Target, acylphosphatase: MVCHYLVKGRVQGVGFRWFVHREASAIGLHGWVRNTDDGEVEVVAAGEAEDLAELKEALRKGSRGSRVDAVVEHELVESEGEGLGPFQIEGAW

Starting nanobody, numbered sequentially along its chain: EVQLVESGGGLVQAGGSLRLFCAASGFVSALDLMAWLRQAPGKRREWVAMIFWDGYASYADSVKDRFTISRDNAKNTVSLQMNSLKPEDTAIYFCAALLLNPDDGNIESKHWGQGTQVTVSS

A model of the two together, with the target as the first chain:
């Protein structure tokens, strides 16, 4: 199962991408996380439905400094999950 | 002033091993995240491995099972054990560190070393 998440709120500059990376990696999900130009955080994750539900709950809580206003979820077609490796973090450094 | 200094780079034959070290100075507390990145000639700098303050480590897919990151919080040092090296691992390796504000979790600072060269000959 492959899902796309768009996390809205005060979610940039607060360690959120590292929080997501750690949570998703600990669950065993494949995928990636990045900041968007609109001040949001975008996540693509592939794994079992139960594991993705766990990630979604973590996204709703957010990192200590964040304020999560919304988590917009869309299921992707299976082909969009091809080539996803262990959970990656984009542009963090 | 805060400073990261890498060491341990060099020339090694394919299949060989190297261990990189990074020492962080000027910090009063343990860094929240330390990482190794690398930049091969003509390529963008890429993330290789990272390790959190509590020892949780993660790796880029290209180095998984060959590289091991570890840290010593008392000394604010991080190392990267690189085994089964391949010519495509040839790059300048950079140590990086992230400090979060302990009160609100905001990113307080990011820091970079000057890099150490690793060359893997075929």
């Amino acid at each position: 199962m492959v899902c796309h998440y768009l996390v809205k709120g005060r979610v940039q500059g607060v360690g959120f991408r590292w929080f997501v990376h750690r949570e998703a990696s600990a669950i065993g999900l494949h995928g990636w996380v990045r900041n968007t130009d609109d001040g949001e955080v975008e996540v693509v994750a592939a794994g079992e439905a139960e594991d993705l539900a766990e990630l979604k709950e973590a996204l709703r809580k957010g990192s200590r400094g964040s304020r999560v206003d919304a988590v917009v979820e869309h299921e992707l077609v299976e082909s969009e999950g091809e080539g996803l490796g262990p959970f990656q973090i984009e542009g963090a450094w | 002033e805060v400073q990261l200094v890498e060491s341990g780079g060099g020339l090694v034959q394919a299949g060989g091993s190297l261990r990189l070290f990074c020492a962080a100075s000027g910090f009063v507390s343990a860094l929240d995240l330390m990482a190794w990145l690398r930049q091969a000639p003509g390529k963008r700098r890429e993330w290789v491995a990272m390790i959190f303050w509590d020892g949780y480590a993660s790796y880029a897919d290209s180095v998984k099972d060959r590289f091991t990151i570890s840290r010593d919080n008392a000394k604010n040092t991080v190392s990267l054990q690189m085994n089964s090296l391949k010519p495509e691992d040839t790059a300048i390796y950079f140590c990086a560190a992230l400090l979060l504000n302990p009160d609100d979790g905001n990113i307080e600072s990011k820091h970079w070393g000057q890099g150490t060269q690793v060359t893997v000959s075929s």

All structures and binding effects described here come from computational prediction, not from experiment.

## Mutant 1: Y56G, A97L

Binder Tyr56, in CDR2, lies against target Arg22, Ser25 and Ala26 and hydrogen-bonds to the Ala26 backbone, while CDR3 Ala97 grazes target Trp93. Consider Y56G with A97L, a pair predicted to worsen binding. No reliable pose emerges, and the starting design remains the parent. Losing the tyrosine ring may be responsible, but neither mutation is tested alone.

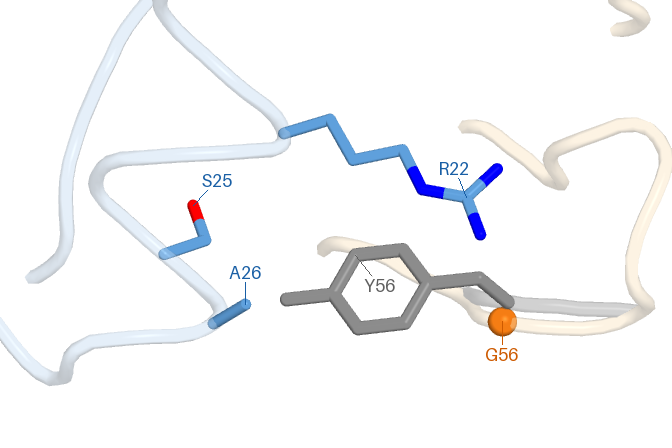
Y56G is overlaid on the parent's pose, with the old side chain gray, the new residue orange and target Arg22, Ser25 and Ala26 blue. Here and below, any dashes link polar atoms that lie close in one sampled model; the description keeps to bonds found in a majority of the models.

## Mutant 2: P102G

CDR3 Pro102 has no consistent target contact. The P102G variant is dropped, as it is predicted to bind worse. It cannot be placed with confidence, so contacts offer no explanation, although glycine may loosen the loop.

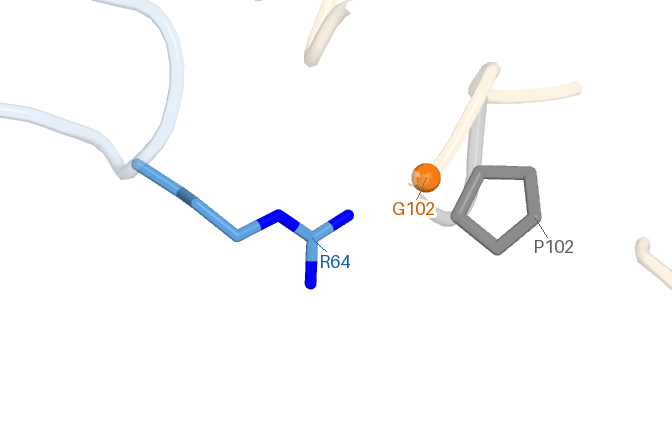
P102G is overlaid on the parent's pose beside target Arg64.

## Mutant 3: L33V

CDR1 Leu33 rests against target Trp18 and Trp93. L33V is favorable for predicted binding, and this mutant becomes the parent. Valine touches the same tryptophans, and its shorter hydrophobic side chain may fit their bulky rings more comfortably.

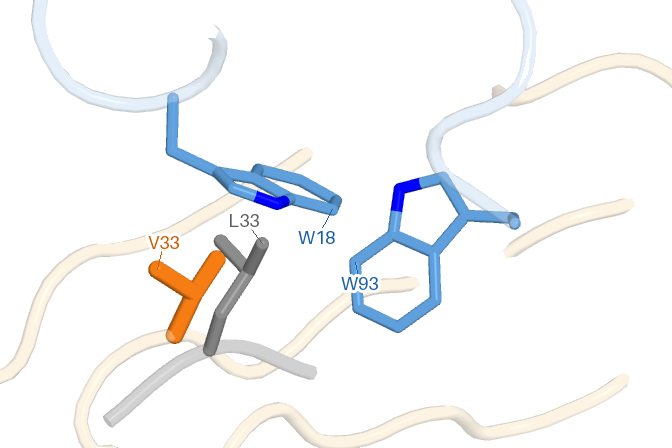
L33V is shown with target Trp18 and Trp93.

## Mutant 4: F52K, D54W

In CDR2, Phe52 leans on target Arg22 and Asp54 forms a salt bridge with it. If F52K and D54W are introduced, binding is expected to weaken greatly, so the parent stays. No dependable pose results. Removing an acid while adding a positive charge probably suits the arginine poorly.

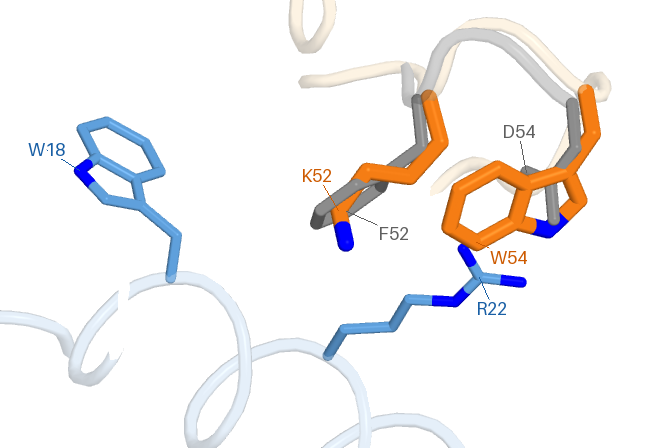
F52K and D54W are overlaid on the parent's pose with target Trp18 and Arg22.

## Mutant 5: P102E

In the current parent, the Pro102 backbone hydrogen-bonds to target Arg64. Computed affinity following P102E turns out higher, and the mutation is kept. Glu102 makes no persistent contact, while binder Phe52 gains packing against target Trp18. Longer-range attraction to Arg64 is plausible, but these contacts do not establish it.

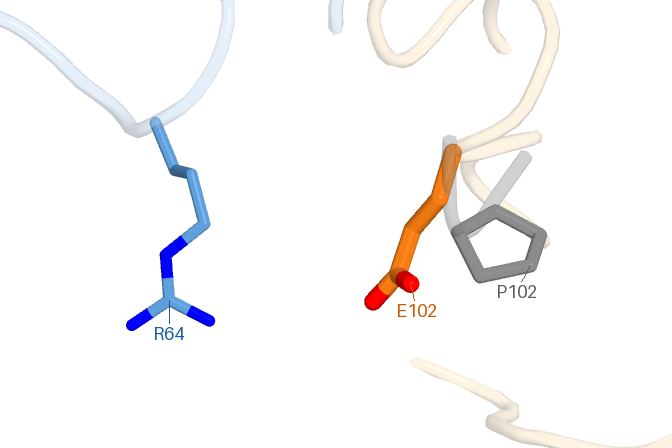
P102E is shown with target Arg64.

## Mutant 6: F52Y, E108N

Binder Phe52 touches Trp18, His21 and Arg22 on the target helix. CDR3 Glu108 hydrogen-bonds to the target backbone at Gly13, Val14 and Gly15, touches Trp18 and forms a salt bridge with Arg17. The F52Y/E108N variant is a much weaker predicted binder than the parent and is discarded. Its pose is uncertain. Shorter, uncharged asparagine probably cannot sustain the glutamate's network, though its effect is not isolated.

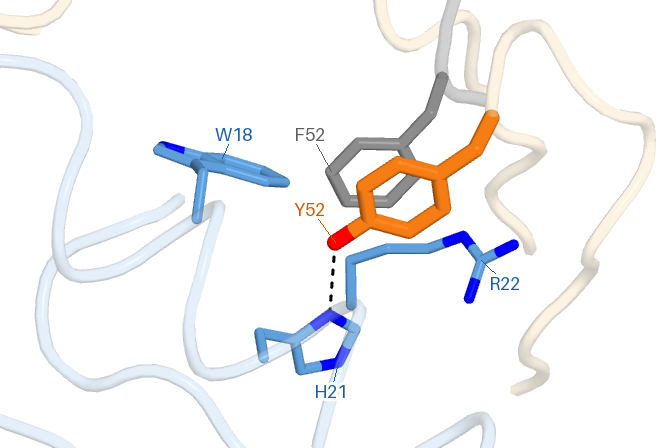
F52Y is shown with target Trp18, His21 and Arg22.

## Mutant 7: F52L, Y56D, E108D

Binder Phe52 and Tyr56 line the target helix, while Glu108 holds the preceding target loop and Arg17. Consider F52L, Y56D and E108D, which together worsen modelled binding sharply and are rejected. The pose shifts: Leu52 retains only target Trp18, Asp56 pairs with target Arg22, and Asp108 disengages. Negative charge alone may be insufficient at binder position 108 without glutamate's reach.

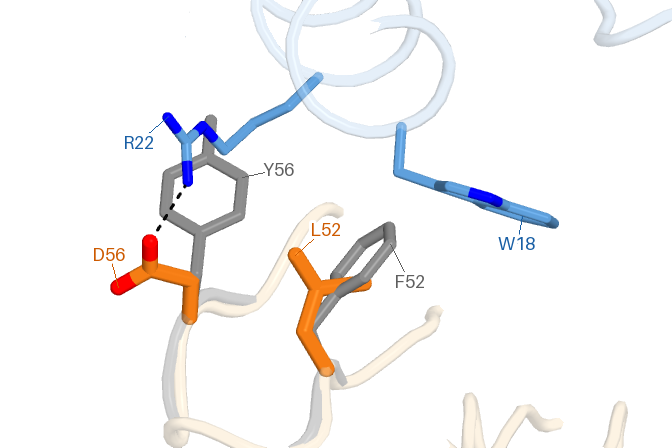
Y56D and F52L are shown with target Trp18 and Arg22, with the parent overlaid on the new pose.

## Mutant 8: Y56F, I107R

Besides packing along the helix, binder Tyr56 hydrogen-bonds to the backbone of target Ser25 and Ala26. CDR3 Ile107 brushes target Gly13 and Val14. The Y56F/I107R variant is kept, as it is predicted to bind better. Phe56 preserves the packing without the hydrogen bonds, and Arg107 only skims Gly13. The hydroxyl seems dispensable, but the contacts leave the gain unexplained.

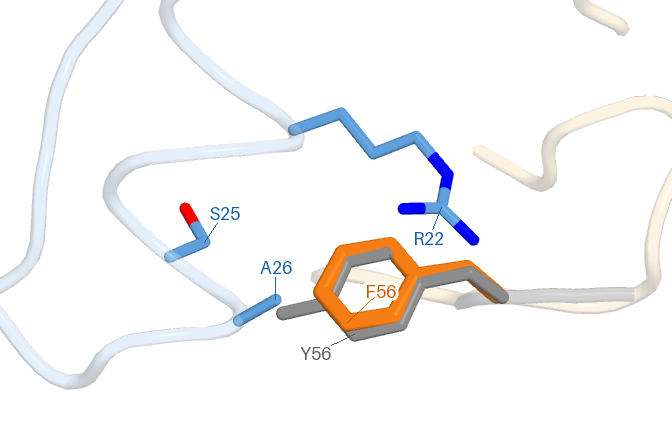
Y56F is shown with target Arg22, Ser25 and Ala26.

## Mutant 9: F52Y, L100I, N106D

Binder Phe52 sits on the target helix. In CDR3, Leu100 grazes target Val14 and Gly15, and Asn106 meets target Gly65. Combining F52Y, L100I and N106D is strongly unfavorable for predicted binding, so the parent stands. Tyr52 adds hydrogen bonds to target His21 and the Trp18 backbone, but binder Trp47 and Ser58 release His21. Ile100 loses contact, and Asp106 leaves Gly65. The new charge may disturb CDR3, although the cause is unresolved.

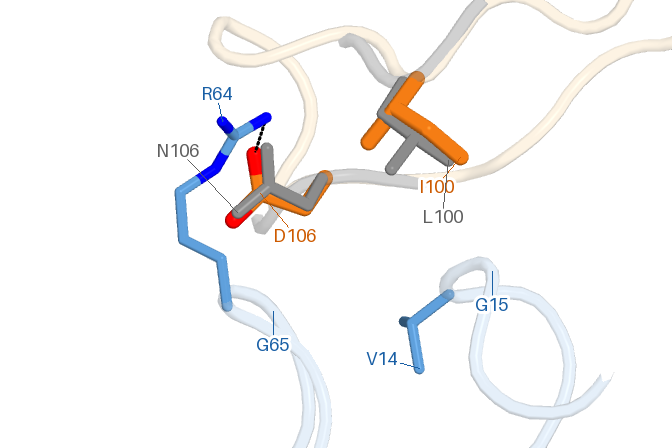
N106D and L100I are shown with target Val14, Gly15, Arg64 and Gly65.

## Mutant 10: F52Y, S109E, K110Y

Binder Phe52 contacts the target helix, and CDR3 Ser109 has no stable partner. Neighboring Lys110 touches target Trp18, Ala92 and Trp93 but lies near positively charged Arg17. If F52Y, S109E and K110Y are introduced, binding is expected to improve, and all three carry forward.

Tyr110 hydrogen-bonds to Trp18 and rests against Trp93, while Glu109 stays unengaged. Tyr52 makes the same bonds as in mutant 9, so those alone do not ensure a gain. Relief of repulsion near Arg17 may contribute.

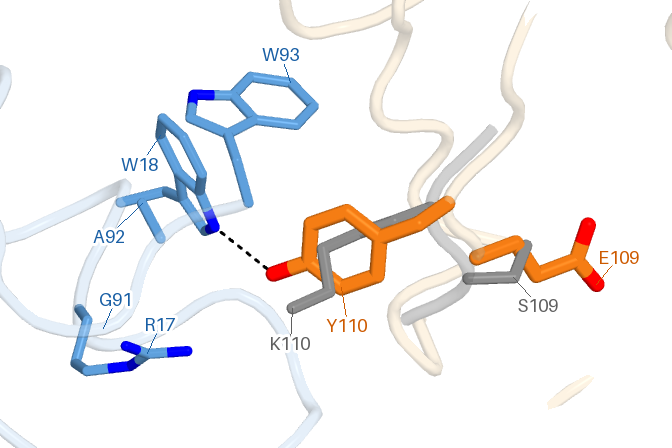
K110Y and S109E are shown with target Arg17, Trp18, Ala92 and Trp93.

## Mutant 11: F56T, L100Q, G105A

Binder Phe56 contacts target Arg22 and Ser25, Leu100 meets target Gly15, and CDR3 Gly105 skims target Val14 and Gly65. Predicted affinity following F56T, L100Q and G105A turns out far lower, and none is retained. No trustworthy pose is found. Lost nonpolar packing or a less accommodating loop could be responsible.

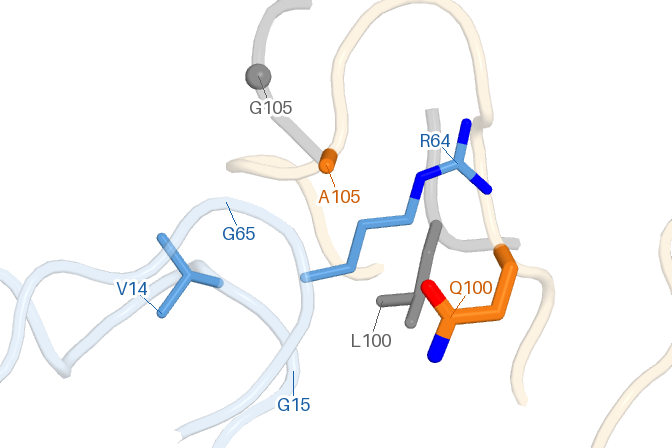
L100Q and G105A are shown with target Val14, Gly15, Arg64 and Gly65.

## Mutant 12: L100I, N106G

Binder Leu100 touches target Gly15, while Asn106 lies against target Arg64 and hydrogen-bonds to its backbone. The L100I/N106G variant is about equal in predicted binding to the parent, which stays. Ile100 and Gly106 make only glancing contacts, while binder Leu98 gains target Trp93. Small losses and gains may cancel.

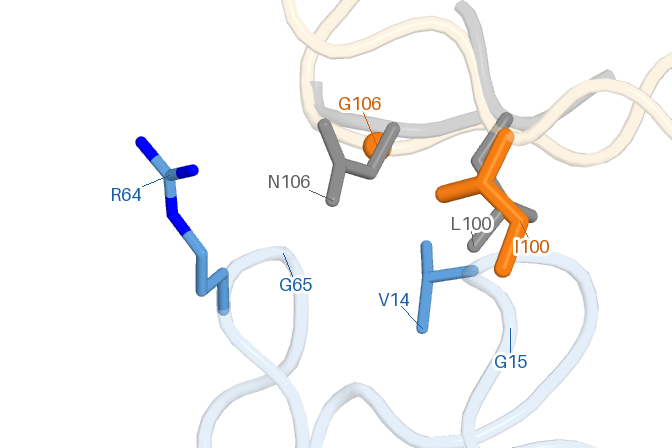
N106G and L100I are shown with target Val14, Gly15, Arg64 and Gly65.

## Mutant 13: L98Q

CDR3 Leu98 presses against target Trp18. Consider L98Q, which is predicted to worsen binding greatly and is set aside. Gln98 still reaches Trp18, but binder Leu100 loses target Gly15, and Asn106 loses its hydrogen bond to target Arg64. A polar amide is probably costly to bury against this aromatic surface.

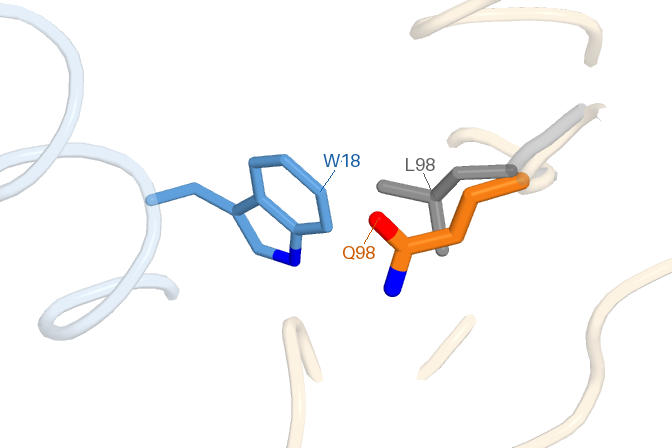
L98Q is shown with target Trp18, with the parent overlaid on the new pose.

## Mutant 14: V33Y, L98F, Y110I

Binder Val33 and Tyr110 each contact target Trp18 and Trp93, and Leu98 contacts Trp18. The V33Y/L98F/Y110I variant is dropped, with far worse computed binding. Tyr33 hydrogen-bonds to Trp18 and Phe98 reaches both tryptophans, but Ile110 disengages. Binder Ala35 and Tyr52 also lose packing, suggesting that the larger rings crowd the interface.

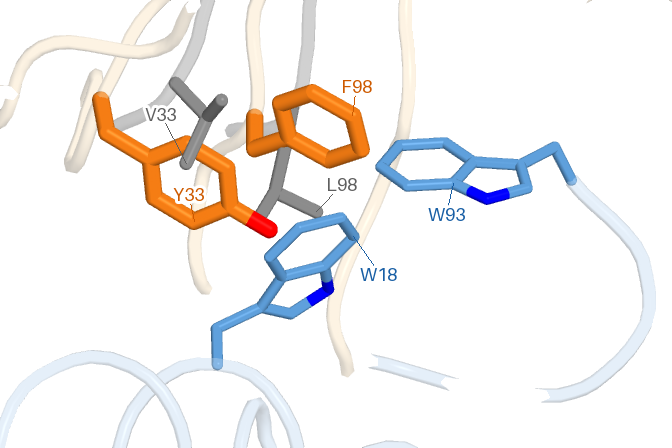
V33Y and L98F are shown with target Trp18 and Trp93.

## Mutant 15: W53Y, L100I

CDR2 Trp53 has no lasting target contact, and binder Leu100 rests on target Gly15. W53Y with L100I is favorable for predicted binding, and both are adopted. Tyr53 remains unengaged, Ile100 keeps Gly15, and binder Asn106 loses its hydrogen bond to target Arg64. The contacts do not explain the improvement, and neither mutation is isolated.

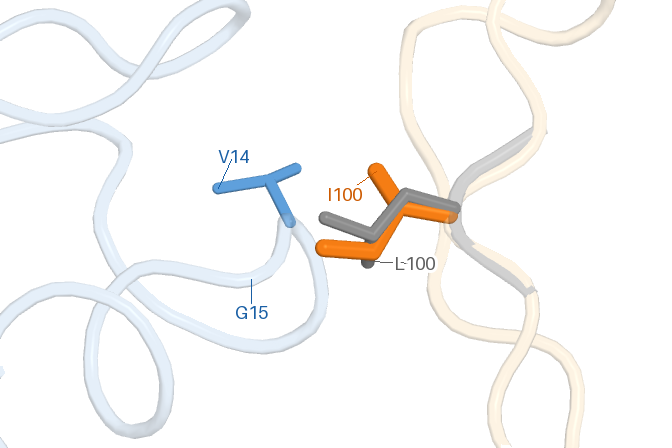
L100I is shown with target Val14 and Gly15.

## Mutant 16: D54G, S58V, Y110F

Binder Asp54 pairs with target Arg22, CDR2 Ser58 brushes target His21, and Tyr110 hydrogen-bonds to target Trp18 while touching Trp93. If D54G, S58V and Y110F are introduced, binding is expected to weaken sharply, so the parent is retained. Val58 settles against His21 and Phe110 against both tryptophans, but the salt bridge and hydrogen bond vanish. The added packing apparently cannot replace them.

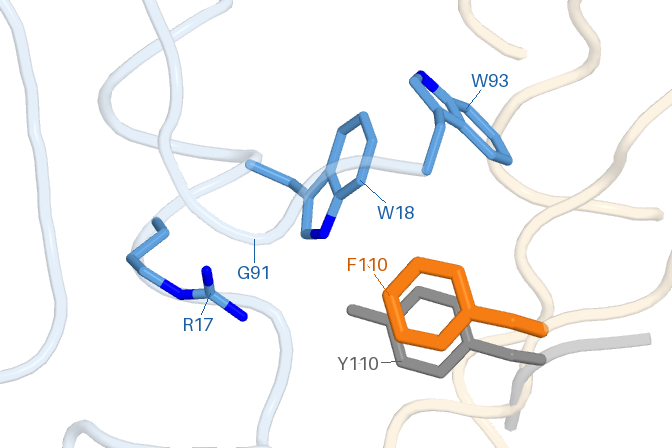
Y110F is shown with target Arg17, Trp18, Gly91 and Trp93.

## Final design

The best design is mutant 15, predicted to bind far better than the start, with a confidently modelled interface. It carries L33V, F52Y, W53Y, Y56F, L100I, P102E, I107R, S109E and K110Y.

Final sequence: EVQLVESGGGLVQAGGSLRLFCAASGFVSALDVMAWLRQAPGKRREWVAMIYYDGFASYADSVKDRFTISRDNAKNTVSLQMNSLKPEDTAIYFCAALLINEDDGNREEYHWGQGTQVTVSS

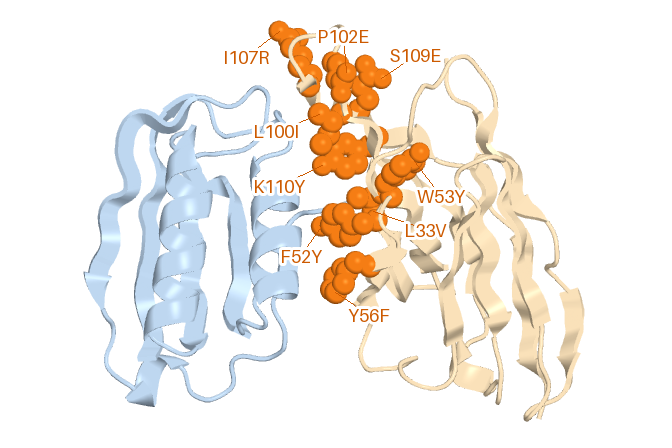
The final complex shows the target in pale blue, the binder in pale orange and the mutated side chains as orange spheres.

## What the target wants

Around target Trp18 and Trp93, the predictions favor a close-fitting hydrophobic surface, supplied by binder Val33, Ala35, Leu37, Met50, Ala96, Leu98 and Trp112, with Tyr110 adding a ring and a hydrogen bond. Along the target helix, they favor aromatics at binder positions 52 and 56 and an acid at 54 facing target Arg22.

In CDR3, they favor glutamate at 108, which spans the target's Gly13–Gly15 backbone and Arg17, and an aliphatic residue at 100. Glutamate is also preferred at 102, where it forms a salt bridge with target Arg64 in the final model.

The clearest changes to avoid are glutamine at binder position 98 and glycine at 102. Combined mutations also argue, less directly, against bulky rings at both 33 and 98, removing the aromatics at 52 or 56, losing the acid at 54 and shortening Glu108.